# Reading a minibinder's interface with Helicobacter shikimate kinase

Let's begin on the surface of Helicobacter shikimate kinase. The patch our binder covers is built from several helices and their neighboring loops, with hydrophobic side chains lying among charged and polar ones. Across it sits a helical minibinder of 83 residues.

Here is the target: MNSSNIVLIGFMGSGKSTIAKSLYHHTHSLILDSDQIIQNNENLTINEIFSQKGEQYFRNLEKEFCAFISKNIQHCIISTGGGMPIFCNVKQMGKVFFLDIDFENILSRLNDNEVSTRPLFQDKDKAFKLYLQRLQIYKDSAHFCINANADIPTITKEILNSL

And here is the starting binder: SEAQEWAALLLEQIEEDGGDEYYEYYESAYDFLILYQDADPQTREAAELLYEAASNGDFDRLKEAAKAMTTEEGMKEFIKEYN

The predicted pose of the binder on its target:
């Protein structure tokens, strides 16, 4: 429906923010980051929203963001939180690009110091299983899957060529 | 069991962070639910209760659930008490 926006989805560590900035410099379209806007409007961090108001409150804010962008915003770059494609129809906001980075590179980008205390990072076989389930959701939510293992200029060009 | 080991890791993270990383605890509870949705009924129900506590922002219950899930008997008692 709304095809004038560029919507970026993907795992944490997939480069959504970096690619958004690169696209901004090529298009001069403004960047709207859903997590930053929600935190700014609520004057709370996401941790505080979850601990003080709960998940349902946060998911409703995400749905309201998605609806507002779909109806009122054009010619922008939309950077989404990692959970947004699970709970919202992100395709209504614009052309959706999944930044598809492989599992090993996700781990490398998130664990530069090689150590994480999260249970996800302690058992790579289970982490990979969770990755595969989330991967399918991202693929189903996107119009385009972009090889995010490439360098920034290559990724940016591929997105621009698919507009 | 593997579920009990995951619960112990989550509890360790909660105690290390002192509650400051609540979104991470929520993500871990969601991951538990996904990984163990096809497990035995007791483990699945415990995972569902853990996720419910995390979703409601109930930090005290989340910590209690994670601690209970580190043992099979703790899981049984937590489920019994909640129902």
């Amino acid at each position: 429906m709304n095809s004038s926006n560029i919507v970026l989805i993907g795992f944490m560590g997939s480069g959504k923010s970096t690619i958004a900035k690169s696209l901004y410099h090529h298009t001069h379209s403004l960047i709207l980051d859903s997590d930053q806007i929600i935190q700014n409007n609520e004057n709370l961090t996401i941790n505080e929203i979850f601990s003080q108001k709960g998940e349902q409150y946060f998911r409703n804010l995400e749905k309201e963001f998605c609806a507002f962008i779909s109806k009122n915003i054009q010619h922008c770059i939309i950077s989404t939180g990692g959970g947004m494609p699970i709970f919202c129809n992100v395709k209504q906001m614009g052309k959706v690009f999944f930044l598809d980075i492989d599992f090993e590179n996700i781990l490398s980008r998130l664990n530069d110091n090689e150590v994480s205390t999260r249970p996800l990072f302690q058992d790579k076989d289970k982490a990979f299983k969770l990755y595969l389930q989330r991967l399918q959701i991202y693929k189903d939510s996107a119009h385009f899957c972009i090889n995010a293992n490439a360098d920034i200029p290559t990724i940016t060009k591929e997105i621009l060529n698919s507009l | 069991s593997e579920a009990q080991e995951w619960a112990a890791l989550l509890l360790e993270q909660i105690e290390e962070d002192g509650g400051d990383e609540y979104y991470e605890y929520y993500e871990s509870a969601y991951d538990f639910l996904i990984l163990y949705q096809d497990a035995d009924p007791q483990t699945r129900e415990a995972a569902e209760l853990l996720y419910e506590a995390a979703s409601n922002g109930d930090f005290d219950r989340l910590k209690e659930a994670a601690k209970a899930m580190t043992t099979e008997e703790g899981m049984k008692e937590f489920i019994k008490e909640y129902n």

Every structure and outcome we discuss is a computed prediction, untested in the laboratory. Each trial changes the best design so far, which I call the parent, and is judged against it.

## Trial 1: E24S

We start in the binder's second helix, where E24, which only grazes target N47 and R118, becomes serine. Compared with the parent, E24S produces tighter predicted binding, so we carry it forward. Serine brushes the same residues, and the contacts don't explain the gain. Perhaps a smaller side chain fits more easily here.

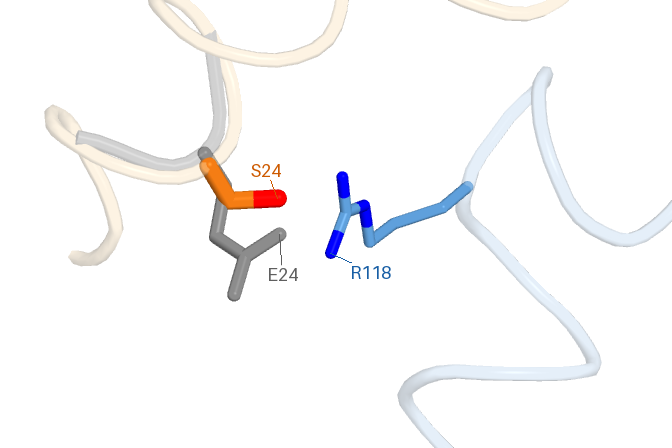
E24S beside target R118, with the old side chain gray, the new one orange and the target's residues blue. Only one of the repeated predictions is pictured each time, with dashes for its possible hydrogen bonds; the discussion ignores those that don't recur across predictions.

## Trial 2: Y23G and Y26A

Binder Y23 lies against target I46, N47 and F50, while binder Y26 meets target F50 and hydrogen-bonds to E55 and R59. They become glycine and alanine. The pair seems to hurt predicted binding badly, and the parent stays. The binder can no longer be placed reliably, plausibly because both rings covering target F50 are gone.

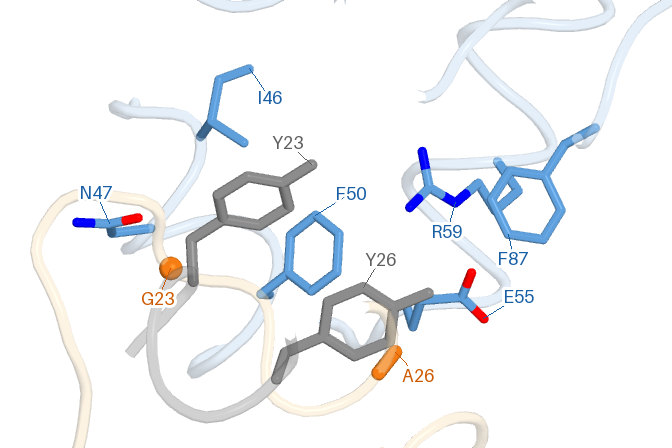
Y23G and Y26A among target I46, N47, F50, E55 and R59.

## Trial 3: S24Y

Now binder S24, lightly touching target N47 and R118, becomes tyrosine. The computed outcome: likely far looser binding than the parent, so serine stays. No dependable arrangement emerges. With serine ahead of glutamate and tyrosine well behind, I infer that this position has limited room.

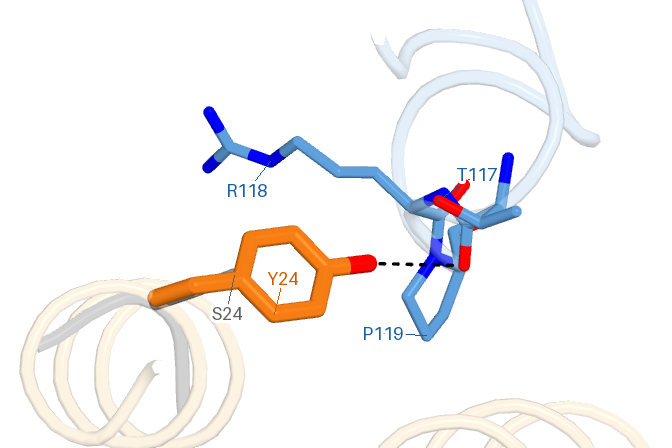
S24Y near target T117, R118 and P119.

## Trial 4: W6L and Q13R

In the binder's first helix, W6 rests on target P119, L120 and K126, and binder Q13 on target T117. They become leucine and arginine. Together they produce equivalent predicted binding, and we keep the parent. Leucine retains only target L120, arginine skims target S116, and binder S24 gains a hydrogen bond to the backbone of target T117. That bond may offset the lost packing.

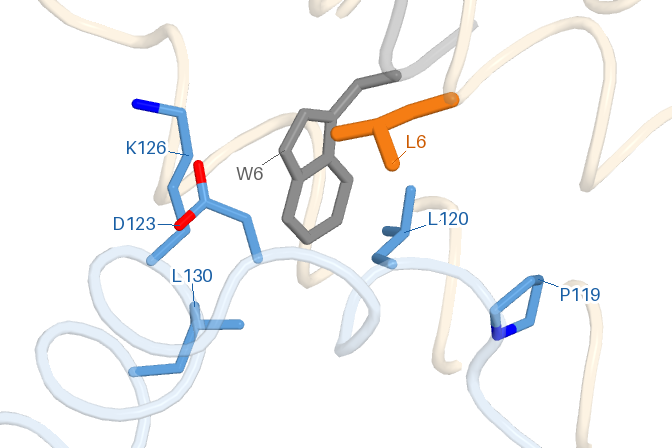
W6L with target P119, L120 and K126.

## Trial 5: E2D and D20K

Binder E2, which leans on target K126 and forms a salt bridge with it, shortens to aspartate. Binder D20, a loop residue whose backbone hydrogen-bonds to target N47, becomes lysine. These changes seem to help predicted binding, and both go forward.

The salt bridge and backbone bond survive, although D2 sits near the like-charged target D123. The contacts offer no clear explanation. Lysine might ease repulsion within this very acidic binder, but we cannot credit either change alone.

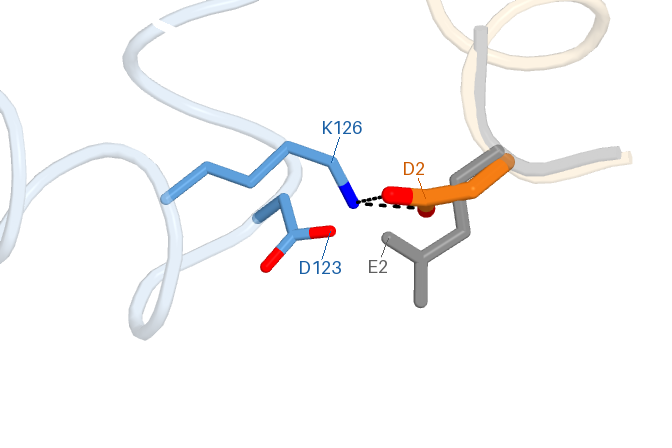
E2D beside target D123 and K126.

## Trial 6: E16Y and Y26L

Binder E16, lying against target T117, becomes tyrosine. Binder Y26, the partner of target F50, E55 and R59, becomes leucine. The prediction is a much looser binder, and we keep neither change. Its placement is now uncertain. Leucine cannot supply tyrosine's side-chain hydrogen bonds, which fits the earlier loss involving Y26A, though added bulk at position 16 could also matter.

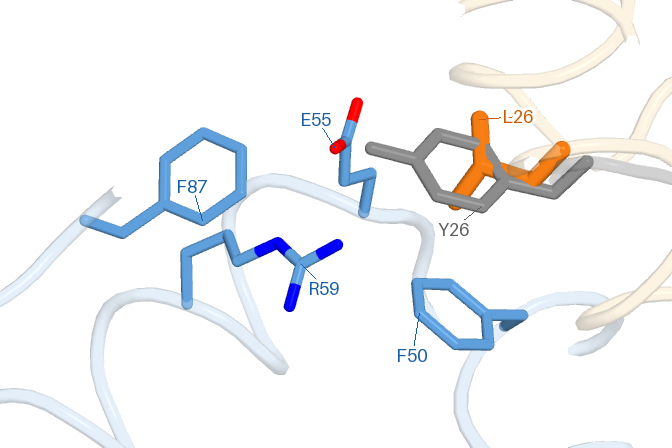
Y26L with target F50, E55 and R59.

## Trial 7: Y30R and L33K

Binder Y30, in glancing contact with target I86 and R134, becomes arginine. Binder L33, with no lasting target contact, becomes lysine. Against the parent, the pair produces tighter modelled binding, and both are carried forward.

K33 still has no steady partner, and R30 sits near target R134, positive beside positive, so the contacts don't account for this. One possibility is that the added positive charges suit the binder's acidic second helix.

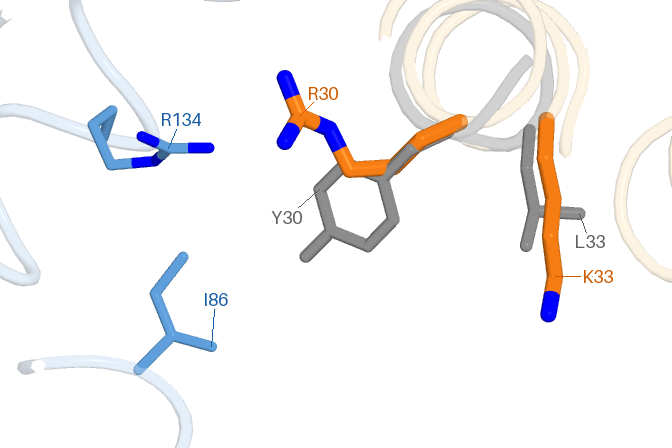
Y30R and L33K, with target I86 and R134.

## Trial 8: Y22H and R30D

Binder Y22 covers target F50 and S51, and its backbone hydrogen-bonds to target N47. It becomes histidine, while binder R30, near target R134, becomes aspartate. The combination appears to hurt severely in the prediction, so the parent stands. There is no trustworthy structure to inspect. You might expect aspartate to welcome a nearby arginine, but the smaller ring at 22, or more acid on this helix, may outweigh that.

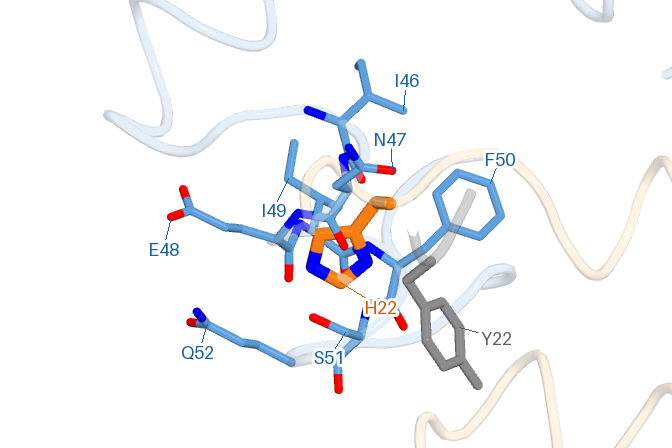
Y22H laid onto the parent's pose, near target N47, F50 and S51.

## Trial 9: Y23W and L35D

Binder Y23, nestled against target I46, N47 and F50, grows to tryptophan. Binder L35, against target K126 and L130, becomes aspartate. The computed verdict is far looser binding, and both changes are dropped. The binder finds no convincing position. Tryptophan may crowd its neighbors, or aspartate may put a charge where nonpolar packing is needed.

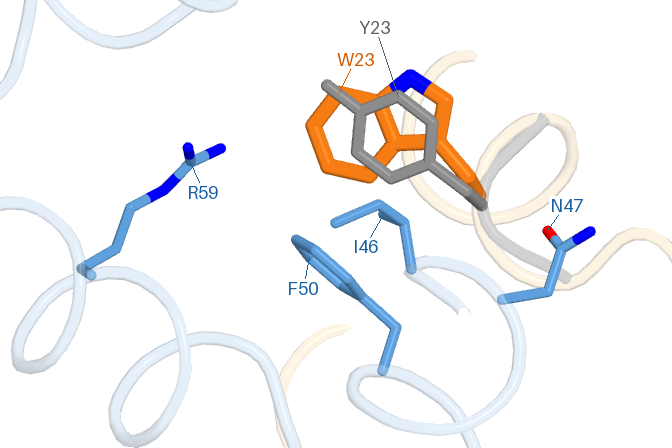
Y23W overlaid on the parent's pose, with target I46, N47, F50 and R59.

## Trial 10: E27H and S55N

Binder E27, salt-bridged to target R118 in this parent, becomes histidine. In the third helix, binder S55, which hydrogen-bonds to target E55 through both backbone and side chain, becomes asparagine. The pair produces much looser predicted binding, and the parent remains. We get no reliable view of the new contacts. Histidine gives up the negative charge, and asparagine may be too long for serine's close approach; either could be responsible.

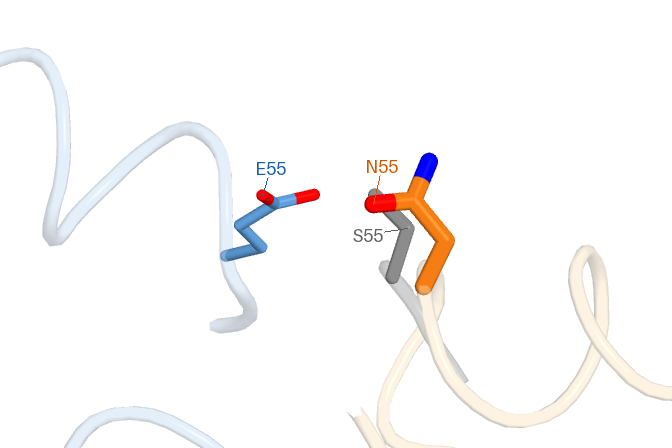
Binder change S55N beside target E55.

## Trial 11: Q13L and Y51L

Binder Q13 now rests against target R118 and P119, and binder Y51 hydrogen-bonds to target E55. Both become leucine. This seems to do little to predicted binding, so we stay with the parent.

L13 settles against target T117 and P119, while L51 loses steady contact. Binder W6 and L9 shed some packing, and binder E27 gains a salt bridge to target R134. The gains and losses may roughly cancel.

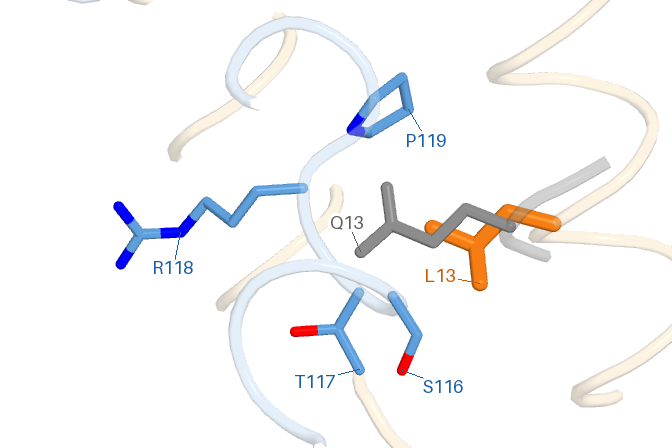
Q13L along target S116, T117, R118 and P119.

## Trial 12: L9R and G57L

Binder L9, seated on target P119 and Q122, becomes arginine. Binder G57, a loop residue just reaching target F50, S51 and G54, becomes leucine. The expected result is far weaker binding, and neither change is kept. The modelled complex is too uncertain to read. Arginine may suit the proline surface poorly, or the loop may need glycine's small size and flexibility.

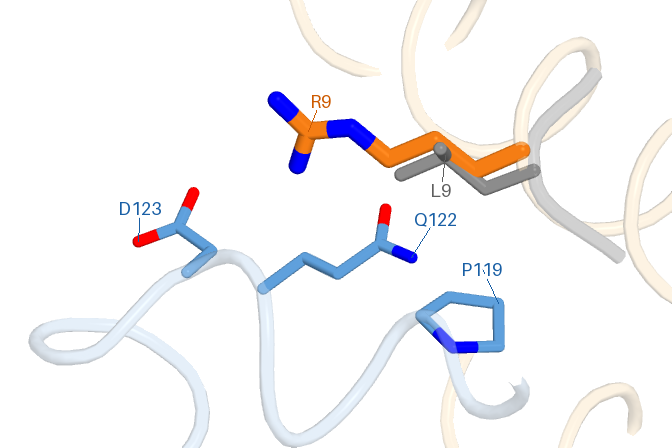
L9R near target P119, Q122 and D123.

## Trial 13: E16K

Here we reverse a charge: binder E16, against target T117, becomes lysine. E16K produces predicted binding equivalent to the parent's, and glutamate stays. Lysine makes no persistent target contact, which suggests that the touch on T117 contributes little.

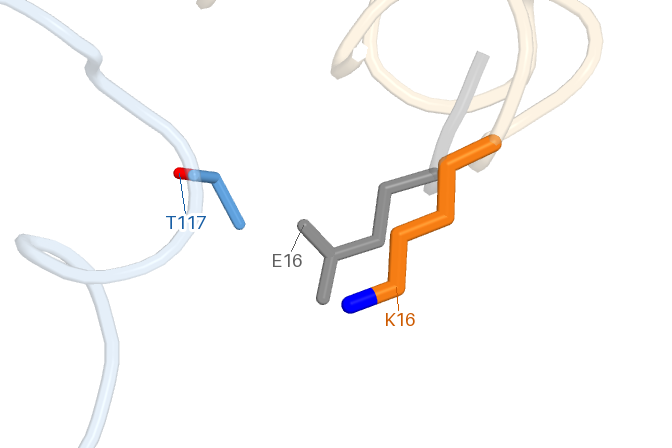
E16K beside target T117.

## Trial 14: R30P and N56D

Binder R30, near target R134, becomes proline, and binder N56, brushing target G54, becomes aspartate. These changes seem to hurt predicted binding greatly, and we leave them behind. No clear binding arrangement remains. Proline lacks the backbone hydrogen a helix relies on, so I suspect a disturbed second helix, although N56D may contribute.

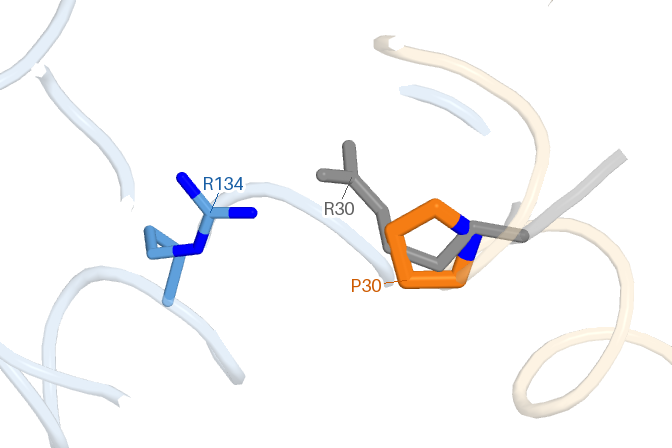
R30P placed on the parent's pose, beside target R134.

## Trial 15: L9E and Y23S

Binder L9, touching target P119 and Q122, becomes glutamate. Binder Y23, touching target I46, N47 and F50, becomes serine. The computed outcome: likely much looser than the parent, which we retain. The binder's position is unresolved. Both changes replace a good packing surface with a polar group, probably weakening separate parts of the interface at once.

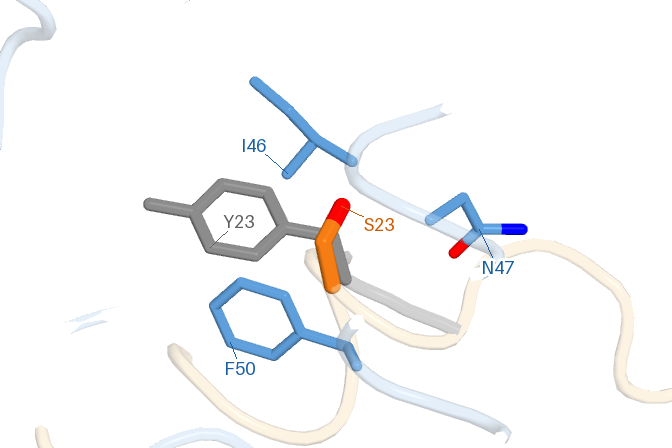
Y23S with target I46, N47 and F50.

## Trial 16: Y36L

Binder Y36, which scarcely reaches target K126, becomes leucine. Y36L produces about the same predicted binding, so the parent holds. Leucine has no steady target contact. Elsewhere, binder D31 and F32 gain packing on the target's P119–L120 stretch, while binder W6 and Q13 lose some nearby. The interface seems to redistribute its contacts at little cost.

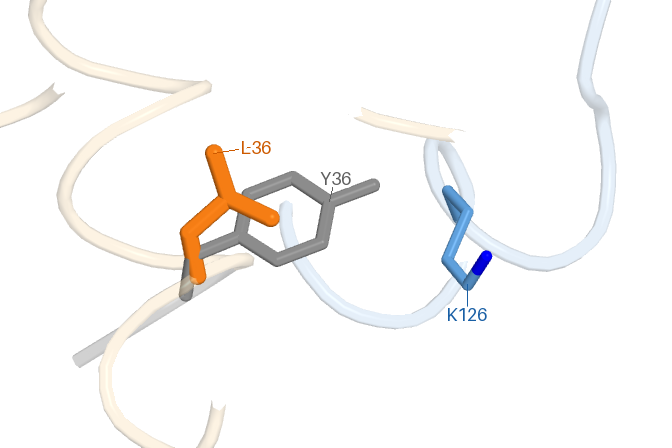
Y36L near target K126.

## Trial 17: L35Q

Binder L35, lying against target K126 and L130, becomes glutamine. The change seems to hurt predicted binding sharply, and leucine stays. Glutamine keeps target K126 but loses L130. Binder W6 also lets go of target K126, and binder Q13 of target R118 and P119, though binder D31 gains target L120.

Because this change comes alone, we can assign the loss to position 35. The leucine-to-leucine contact probably needs a nonpolar side chain, which also fits the trial containing L35D.

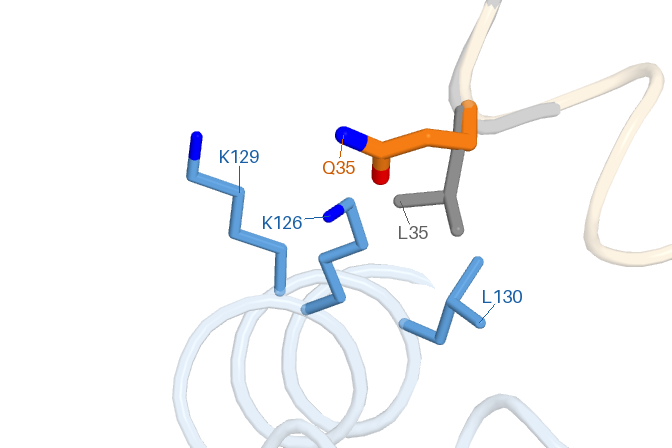
L35Q with target K126, K129 and L130.

## What this target wants from a binder

The best design comes from trial 7. It carries E2D, D20K, E24S, Y30R and L33K, ranks far above the start, and has a confidently predicted interface.

Here is its sequence: SDAQEWAALLLEQIEEDGGKEYYSYYESARDFKILYQDADPQTREAAELLYEAASNGDFDRLKEAAKAMTTEEGMKEFIKEYN

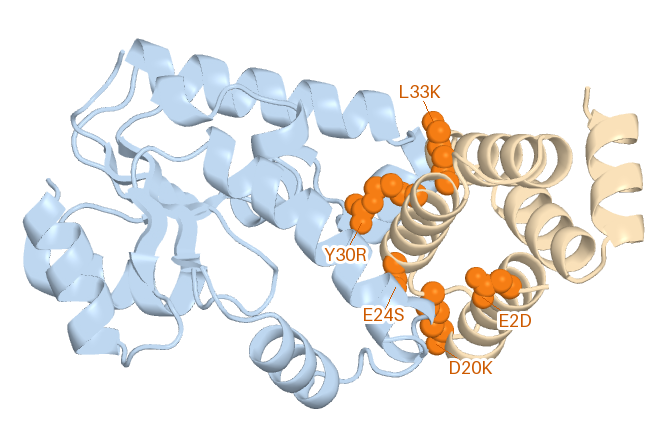
The whole final complex, with the target pale blue, the binder pale orange and side chains that differ from the start as orange spheres.

So what do the predictions favor? The clearest lessons come from single changes: a small side chain at binder position 24, and a hydrophobic leucine at 35 against target L130 and K126.

They also favor keeping binder Y22, Y23 and Y26 around target F50, with backbone hydrogen bonds to target N47 and a hydroxyl reaching target E55 and R59. Binder L9 supplies nonpolar packing against target P119, acidic binder E27 pairs with target R118, and compact binder S55 bonds to target E55. These positions change only in paired trials, so their individual importance is less certain.

Binder positions 6, 13, 16, 36 and 51 tolerate the replacements in the trials that come out level. Positive residues at 20, 30 and 33 accompany predicted gains, for reasons the contacts leave open. Above all, the predictions steer us away from a bulky ring at 24 and a polar residue at 35, and more tentatively from proline within the second helix or any disturbance of its tyrosine cluster.